# Designing a minibinder against a DUF1806 family protein

The surface this binder covered on its target, a DUF1806 family protein, was a stretch of beta strands and the loops around them, together with both ends of the chain. Charged and polar side chains lay there among hydrophobic ones.

Target sequence: MKAIKKEDVQASLETFLNQPVYIHLETTTGSYSAHKDEQNMTVVAYIRNAKVACSRAKITGEGPFRAGLKTEDGWIYAEGLTDYTVDDEGRLLLAGYLPGGKLAISLQISKKPFAV

Starting binder, a helical design of 93 residues: GPLKRELKREIKKVLARFEKKKPGDRIAKYMLANLDDFVSGLTKEEQAELLAAVKKNDAEFLKALQKIQAEKSDVPGIQTLFDFLIVITKAVQ

This is the structural model for those sequences.
């Protein structure tokens, strides 16, 4: 997993356009745990295997980065992104890490379903 | 507890092998920073299963990770950390 280079992530995003893809979007309690929330605080938002087709996808910003995926009638949006990798299954894995390395957000895109 | 501590110790060995194999890839360093959250999201039974598997070999660890991740699909909060540890484990297998 490497620091985001916009051009590389943009090229990867474009390989997923105009076909059915699966989305994993997850927020965590990383930075919020530092605000002395209850010990049992968990992930606030979670999507796994939402199946969509996107006509446009864009990564913007100068760090942390923002990603938008245009669906038929809406958008999927994630911000705070710092790092990416393309894994051995060809999945694009985007993550936002806070100072100290705590995970805050994940946006992942795959042509095949994520494990359930 | 001693089970969590032992599991973290064995996972750290996997992360260290990844860092040697893939220098400059930050995924293992990040996984280490989130390791307490990962292990705390597991039941004692899941911790014991992963510990037994990681002590055997990387292939058994990978199988156990994938099995437990699938069984926890209705428990949000650590699915990304499973995804990333699976990526790491595949790379060092």
């Amino acid at each position: 997993m490497k620091a985001i280079k916009k051009e590389d992530v943009q090229a990867s995003l474009e390989t997923f356009l105009n076909q059915p893809v699966y989305i994993h979007l997850e927020t965590t309690t990383g930075s919020y745990s530092a605000h002395k929330d209850e010990q049992n605080m968990t992930v606030v938002a979670y999507i796994r295997n939402a199946k969509v087709a996107c006509s446009r996808a864009k990564i913007t910003g100068e760090g942390p980065f923002r990603a938008g995926l245009k669906t038929e009638d809406g958008w999927i949006y994630a911000e705070g992104l710092t790092d990416y990798t393309v894994d051995d299954e060809g999945r694009l894995l985007l993550a936002g890490y806070l100072p100290g390395g705590k995970l805050a957000i994940s946006l992942q895109i795959s042509k095949k379903p994520f494990a359930v | 507890g001693p089970l969590k501590r032992e599991l973290k110790r064995e996972i750290k060995k996997v992360l260290a092998r990844f860092e040697k194999k893939k220098p400059g890839d930050r995924i293992a360093k990040y996984m280490l920073a989130n390791l307490d959250d990962f292990v705390s999201g597991l039941t004692k039974e899941e911790q014991a299963e992963l510990l037994a598997a990681v002590k055997k070999n990387d292939a058994e660890f990978l199988k156990a990770l994938q099995k437990i991740q699938a069984e926890k699909s209705d428990v949000p909060g650590i699915q990304t950390l499973f995804d990333f540890l699976i990526v790491i484990t595949k790379a060092v297998q």

At the start, the binder's helix 2 lay against target M1, D83 and the loop around K102. Helix 5 and the loop leading into it covered the strands bearing target H24, E26, Y46 and R48. Each candidate was made from the best design so far, the incumbent, and compared with it. All structures and effects on binding described here were computed, not measured in a laboratory.

1. D25W in the binder, compared with the starting design, produced far looser predicted binding. The aspartate, in the loop before helix 2, had rested against target M1 and hydrogen-bonded to its backbone. With tryptophan, the binder could not be placed reliably, so a poor fit for the bulky ring is only an inference.

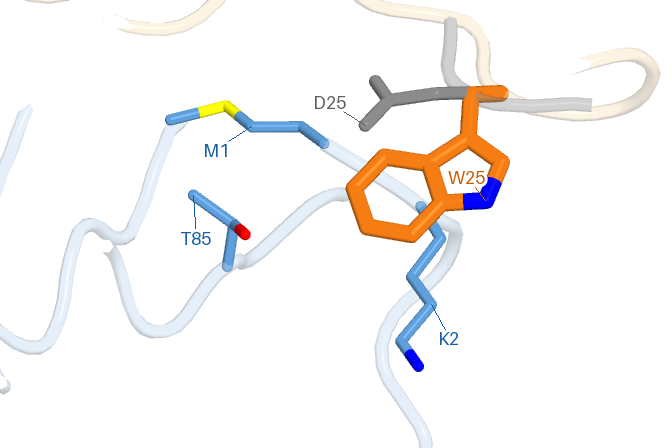
Binder D25W near target M1, K2 and T85, with the old side chain in gray, the new one in orange and target residues in blue. Each close-up shows one of several predicted models, with close polar atoms joined by dashes; some don't hold up in repeat predictions, and the text doesn't count them.

2. With Y30R installed, the design proved a superior binder in the prediction and became the incumbent. The tyrosine on helix 2 had hydrogen-bonded to target D83 and touched Y97 and G101. Arginine kept the Y97 contact and formed a salt bridge with target D83. That charge pairing probably outweighed the contacts lost by binder S73 and G77.

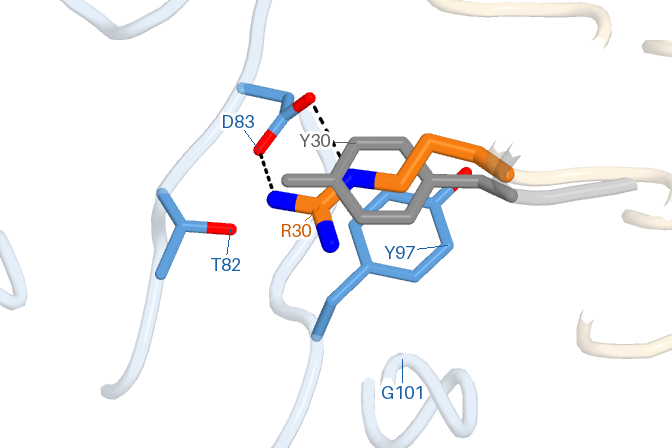
Binder Y30R with target T82, D83, Y97 and G101.

3. It seemed that D83T, on the binder's helix 5, left predicted affinity higher, and it was kept. A salt bridge with target R48 gave way to packing against target L93, which may suit threonine's methyl group. The preceding binder loop also gained contacts with target E26, V43 and V116, although binder T80 lost hydrogen bonds to H24 and S106.

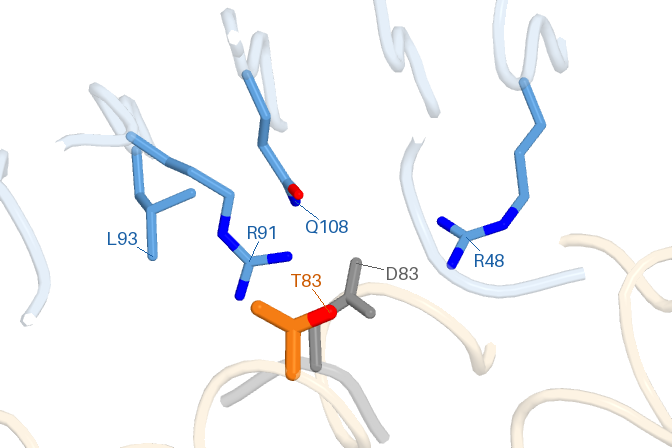
Binder D83T with target R48, R91, L93 and Q108.

4. T80R, set against the incumbent, produced much looser modelled binding. The helix 5 threonine had hydrogen-bonded to target E26 and Q108. Arginine made a salt bridge with E26, but came close to the positive charge of target R48, and binder residues 78 and 80 lost their backbone bonds to E26. Repulsion and crowding probably cost more than the salt bridge returned.

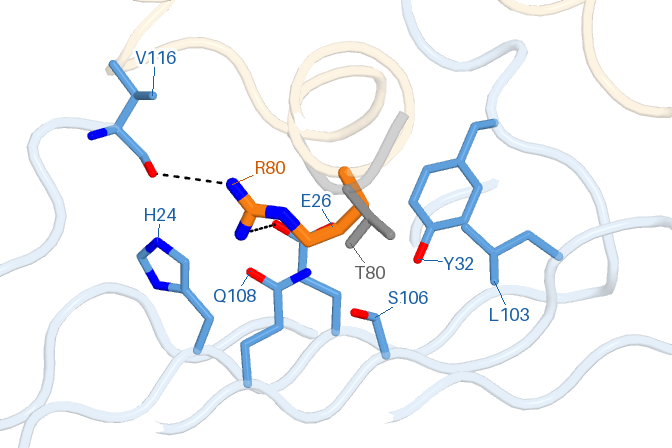
Binder T80R with target H24, E26, S106, Q108 and V116.

5. With T80S installed, the candidate was predicted to be a roughly equivalent binder, so the incumbent stayed. Serine preserved the hydrogen bonds to target E26 and Q108 and added one to S106, while giving up threonine's packing against L103 and S106. The hydroxyl the two residues share apparently mattered more than the methyl group.

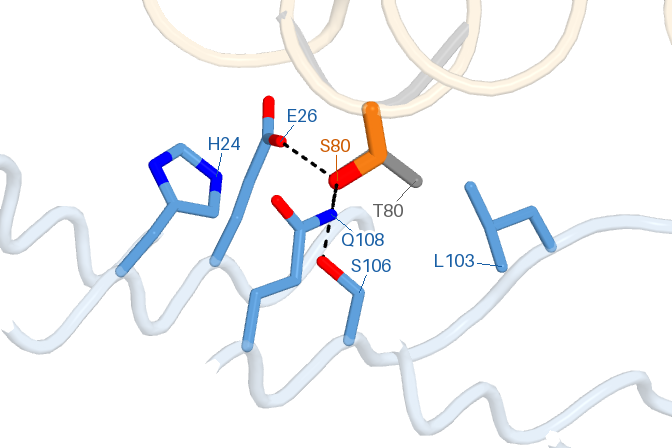
Binder T80S with target H24, E26, L103, S106 and Q108.

6. Together, I27L, V54A, T80S and V87I appeared to leave computed affinity higher, and all four were carried forward. Binder L27 still lay against target M1, and A54 on helix 3 had no lasting contact with the target. S80 bonded as in candidate 5, while I87 settled against target D87, which the shorter valine had only grazed. T80S alone had been neutral, and no single substitution can be credited.

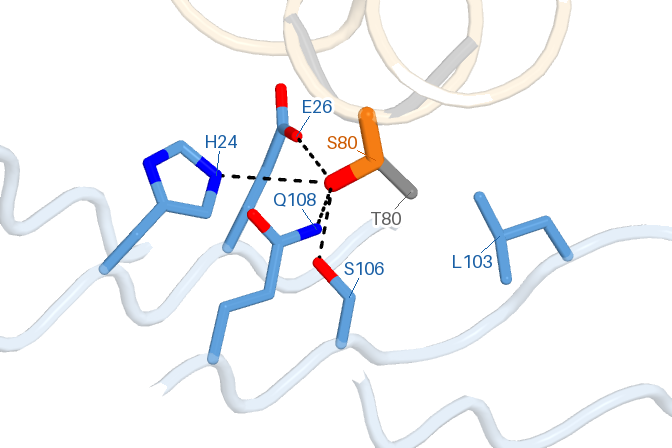
Binder T80S, one of the combined substitutions, with target H24, E26, S106 and Q108.

7. A70D on helix 4 produced far looser predicted binding than the incumbent. Alanine had only brushed target V116, and aspartate did little more, though binder P76 lost contact with target V44 and Q79 with H24. These small changes do not readily explain so large a drop. One possibility is that a negative charge was unwelcome beside the target's nonpolar last residues.

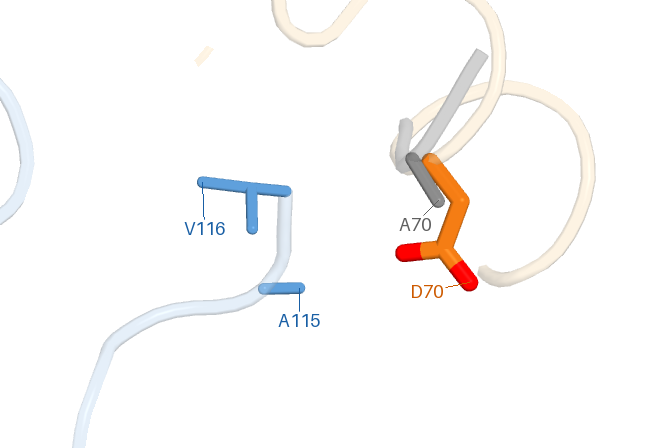
Binder A70D with target A115 and V116.

8. With P76G in place, the design was modelled as an inferior binder. Proline, in the loop before helix 5, had nestled against target V44 and Y46, whereas glycine scarcely reached Y46. Nearby hydrogen bonds from binder G77 to target E26 and from Q79 to R48 also went. The proline ring probably supplied both a hydrophobic surface and useful stiffness.

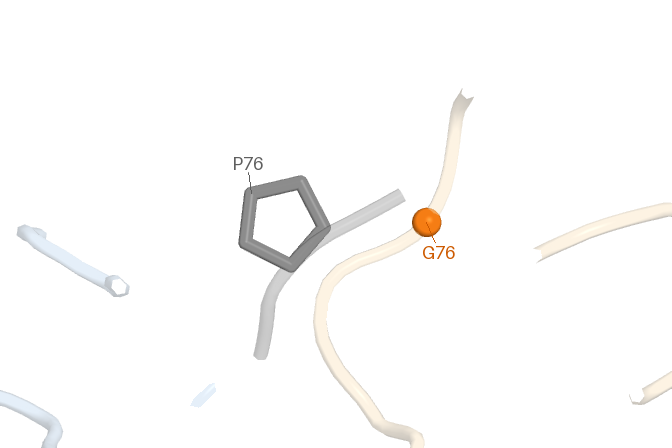
Binder P76G, with the old binder laid onto the new pose and no target residue close enough to draw.

9. D25T, it seemed, left expected affinity far lower. Threonine lost aspartate's hydrogen bond to the backbone of target M1 and hardly met that residue. Elsewhere, contacts with target Y32 appeared and binder I78 lost its bond to E26, suggesting a shifted pose. Since a small polar replacement and a large aromatic one both fared badly, the carboxylate itself was probably important.

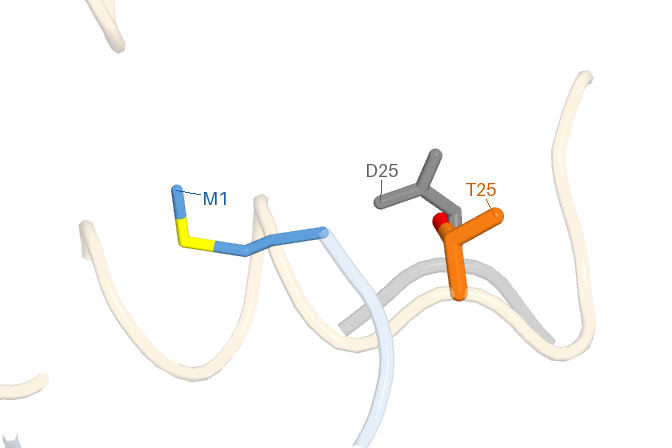
Binder D25T with target M1.

10. T89V, compared with the incumbent, produced tighter predicted binding and was adopted. Neither residue at this helix 5 position made a consistent contact with the target, and the only gain was binder A70 settling against target V116. The contacts explain little here, although the more hydrophobic valine may have improved the binder's own packing.

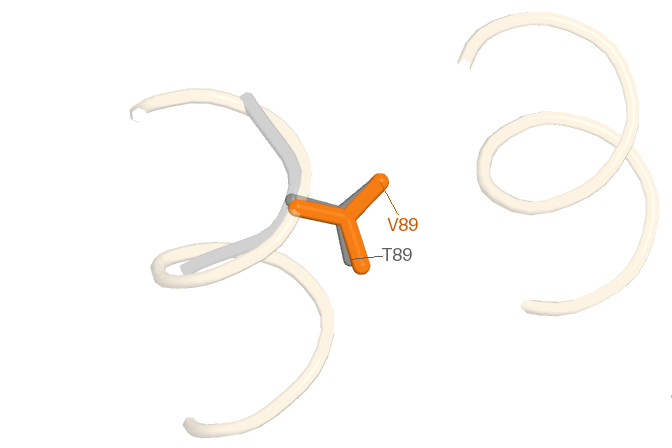
Binder T89V, with no target residue close enough to draw.

11. With I78K installed, the candidate proved an inferior binder in the model. The loop isoleucine had made a backbone hydrogen bond to target E26, while lysine leaned on target Y32 instead. Neighbouring binder G77 lost its bond to E26 too. A side chain can influence bonds it does not make itself, and here isoleucine may have held the backbone in position.

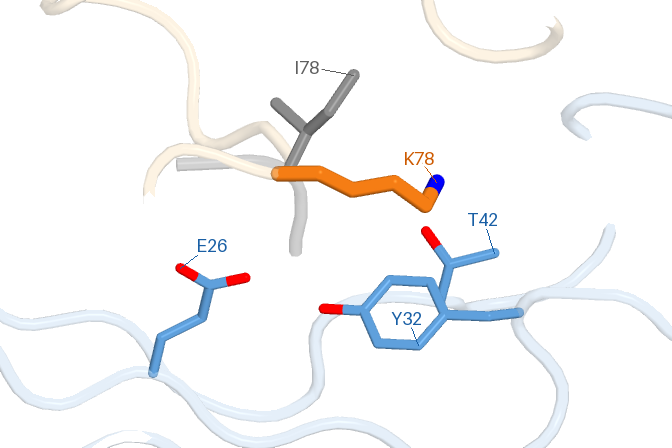
Binder I78K with target E26, Y32 and T42.

12. It appeared that Q79L left predicted affinity lower. At the start of helix 5, glutamine had lain against target H24, Y46 and R48, hydrogen-bonding to R48 and, through backbone, to E26. Leucine still touched H24 and R48 and reached V116, but those bonds and the Y46 contact were gone. A hydrocarbon of similar size seemed a poor substitute for the amide.

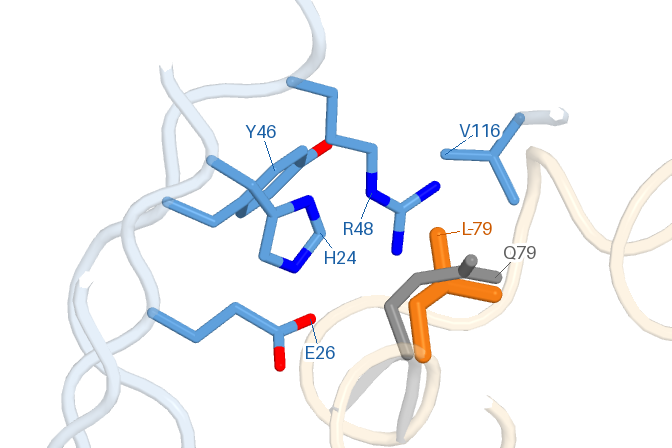
Binder Q79L with target H24, E26, Y46, R48 and V116.

13. S80F produced much looser computed binding than the incumbent. Serine had been hydrogen-bonded to target H24, E26, S106 and Q108. Phenylalanine pressed against the same residues and L25 but bonded to none of them. As with arginine, a large side chain seemed ill suited to this polar site, and the ring probably covered groups that needed partners.

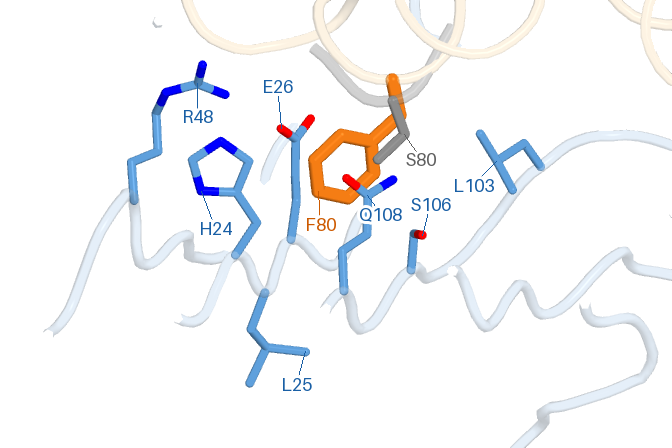
Binder S80F with target H24, L25, E26, S106 and Q108.

14. With R26N, L27Y, Q79Y and S80L installed, the design was predicted to be a far inferior binder. On helix 2, N26 kept the backbone bond to target M1 but lost arginine's salt bridge with target D83, while Y27 added a contact with T85. On helix 5, Y79 bonded to the backbone of target A115 instead of R48, and L80 lost serine's hydrogen bonds. The polar losses are plausible causes, but their shares cannot be separated.

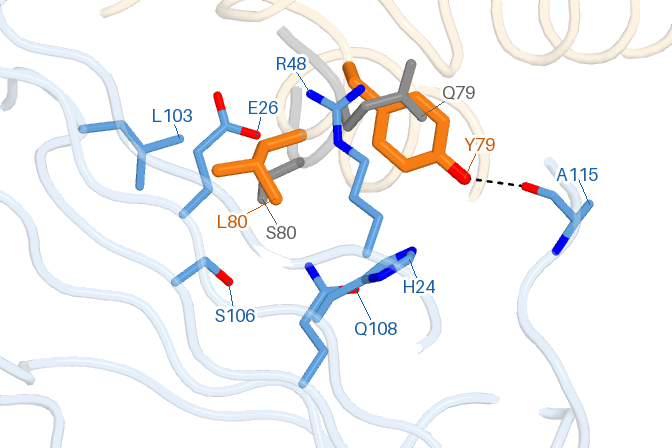
Binder S80L and Q79Y with target H24, E26, R48, S106 and A115.

15. G77S seemed to leave modelled affinity lower. Serine kept this loop position's backbone hydrogen bond to target E26, but binder Q79 lost its hold on target R48, and A70 left V116. Glycine can adopt backbone angles that other residues resist, so even a small side chain may have displaced its neighbours.

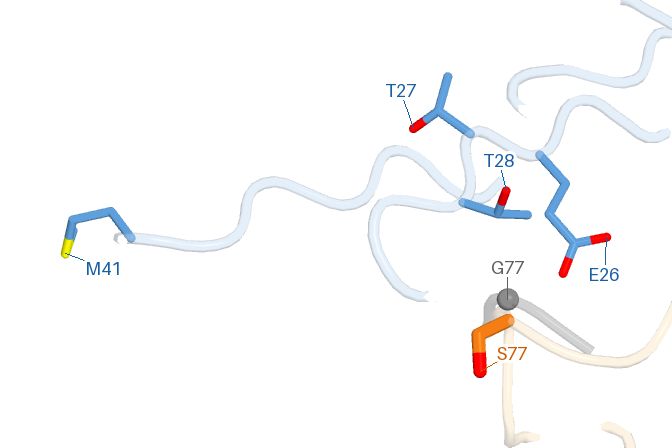
Binder G77S with target E26, T27, T28 and M41.

16. L27M, R30I, N34Q and S73A together produced far looser predicted binding than the incumbent. Beforehand, binder L27 had touched target M1, R30 had paired with target D83, N34 had bonded to the backbone of G101 and L103, and S73 had met Y46 and V116. No dependable pose emerged afterwards, so the cause is uncertain, though isoleucine could not have kept the salt bridge.

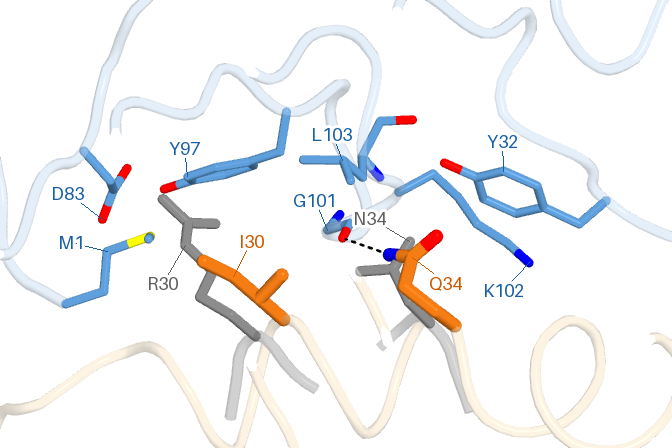
Binder N34Q and R30I with target D83, Y97, G101, K102 and L103.

The best design overall was candidate 10, which carried I27L, Y30R, V54A, T80S, D83T, V87I and T89V. It was predicted to bind far better than the starting design, with a confidently modelled interface.

Final sequence: GPLKRELKREIKKVLARFEKKKPGDRLAKRMLANLDDFVSGLTKEEQAELLAAAKKNDAEFLKALQKIQAEKSDVPGIQSLFTFLIIIVKAVQ

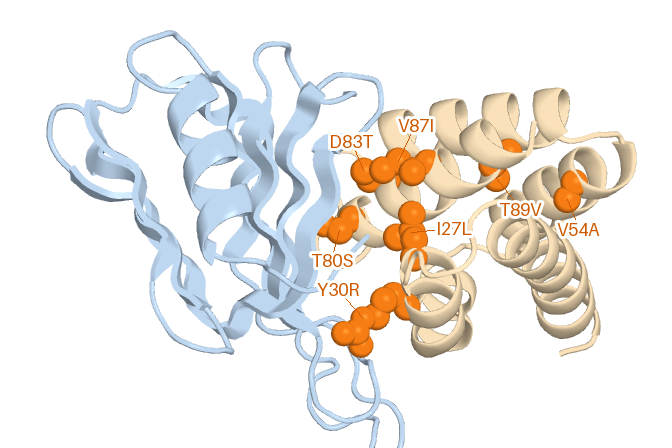
The whole final complex, with the target in pale blue, the binder in pale orange and side chains that differ from the start as orange spheres.

On this target, the predictions favored a binder anchored in two regions. Around helix 2, they favored aspartate at 25 for the backbone of target M1 and arginine at 30 for target D83. Binder R26 shared those partners, while N34 and D37 held the target's G101 to L103 loop, though none of these three was tested alone.

Across the strands, they favored binder P76, G77 and I78, which presented backbone to target E26, followed by glutamine at 79 for target R48 and a small hydroxyl side chain, serine or threonine, at 80. Threonine was preferred to aspartate at binder position 83. Binder F84, against target M1, L93 and A95, and binder K90, paired with D88 and E89, also contributed contacts but were never varied. The substitutions to avoid, by these predictions, were bulky residues at 80, aspartate at 70, leucine at 79, replacements for D25, and changes likely to reshape the loop from 76 to 78.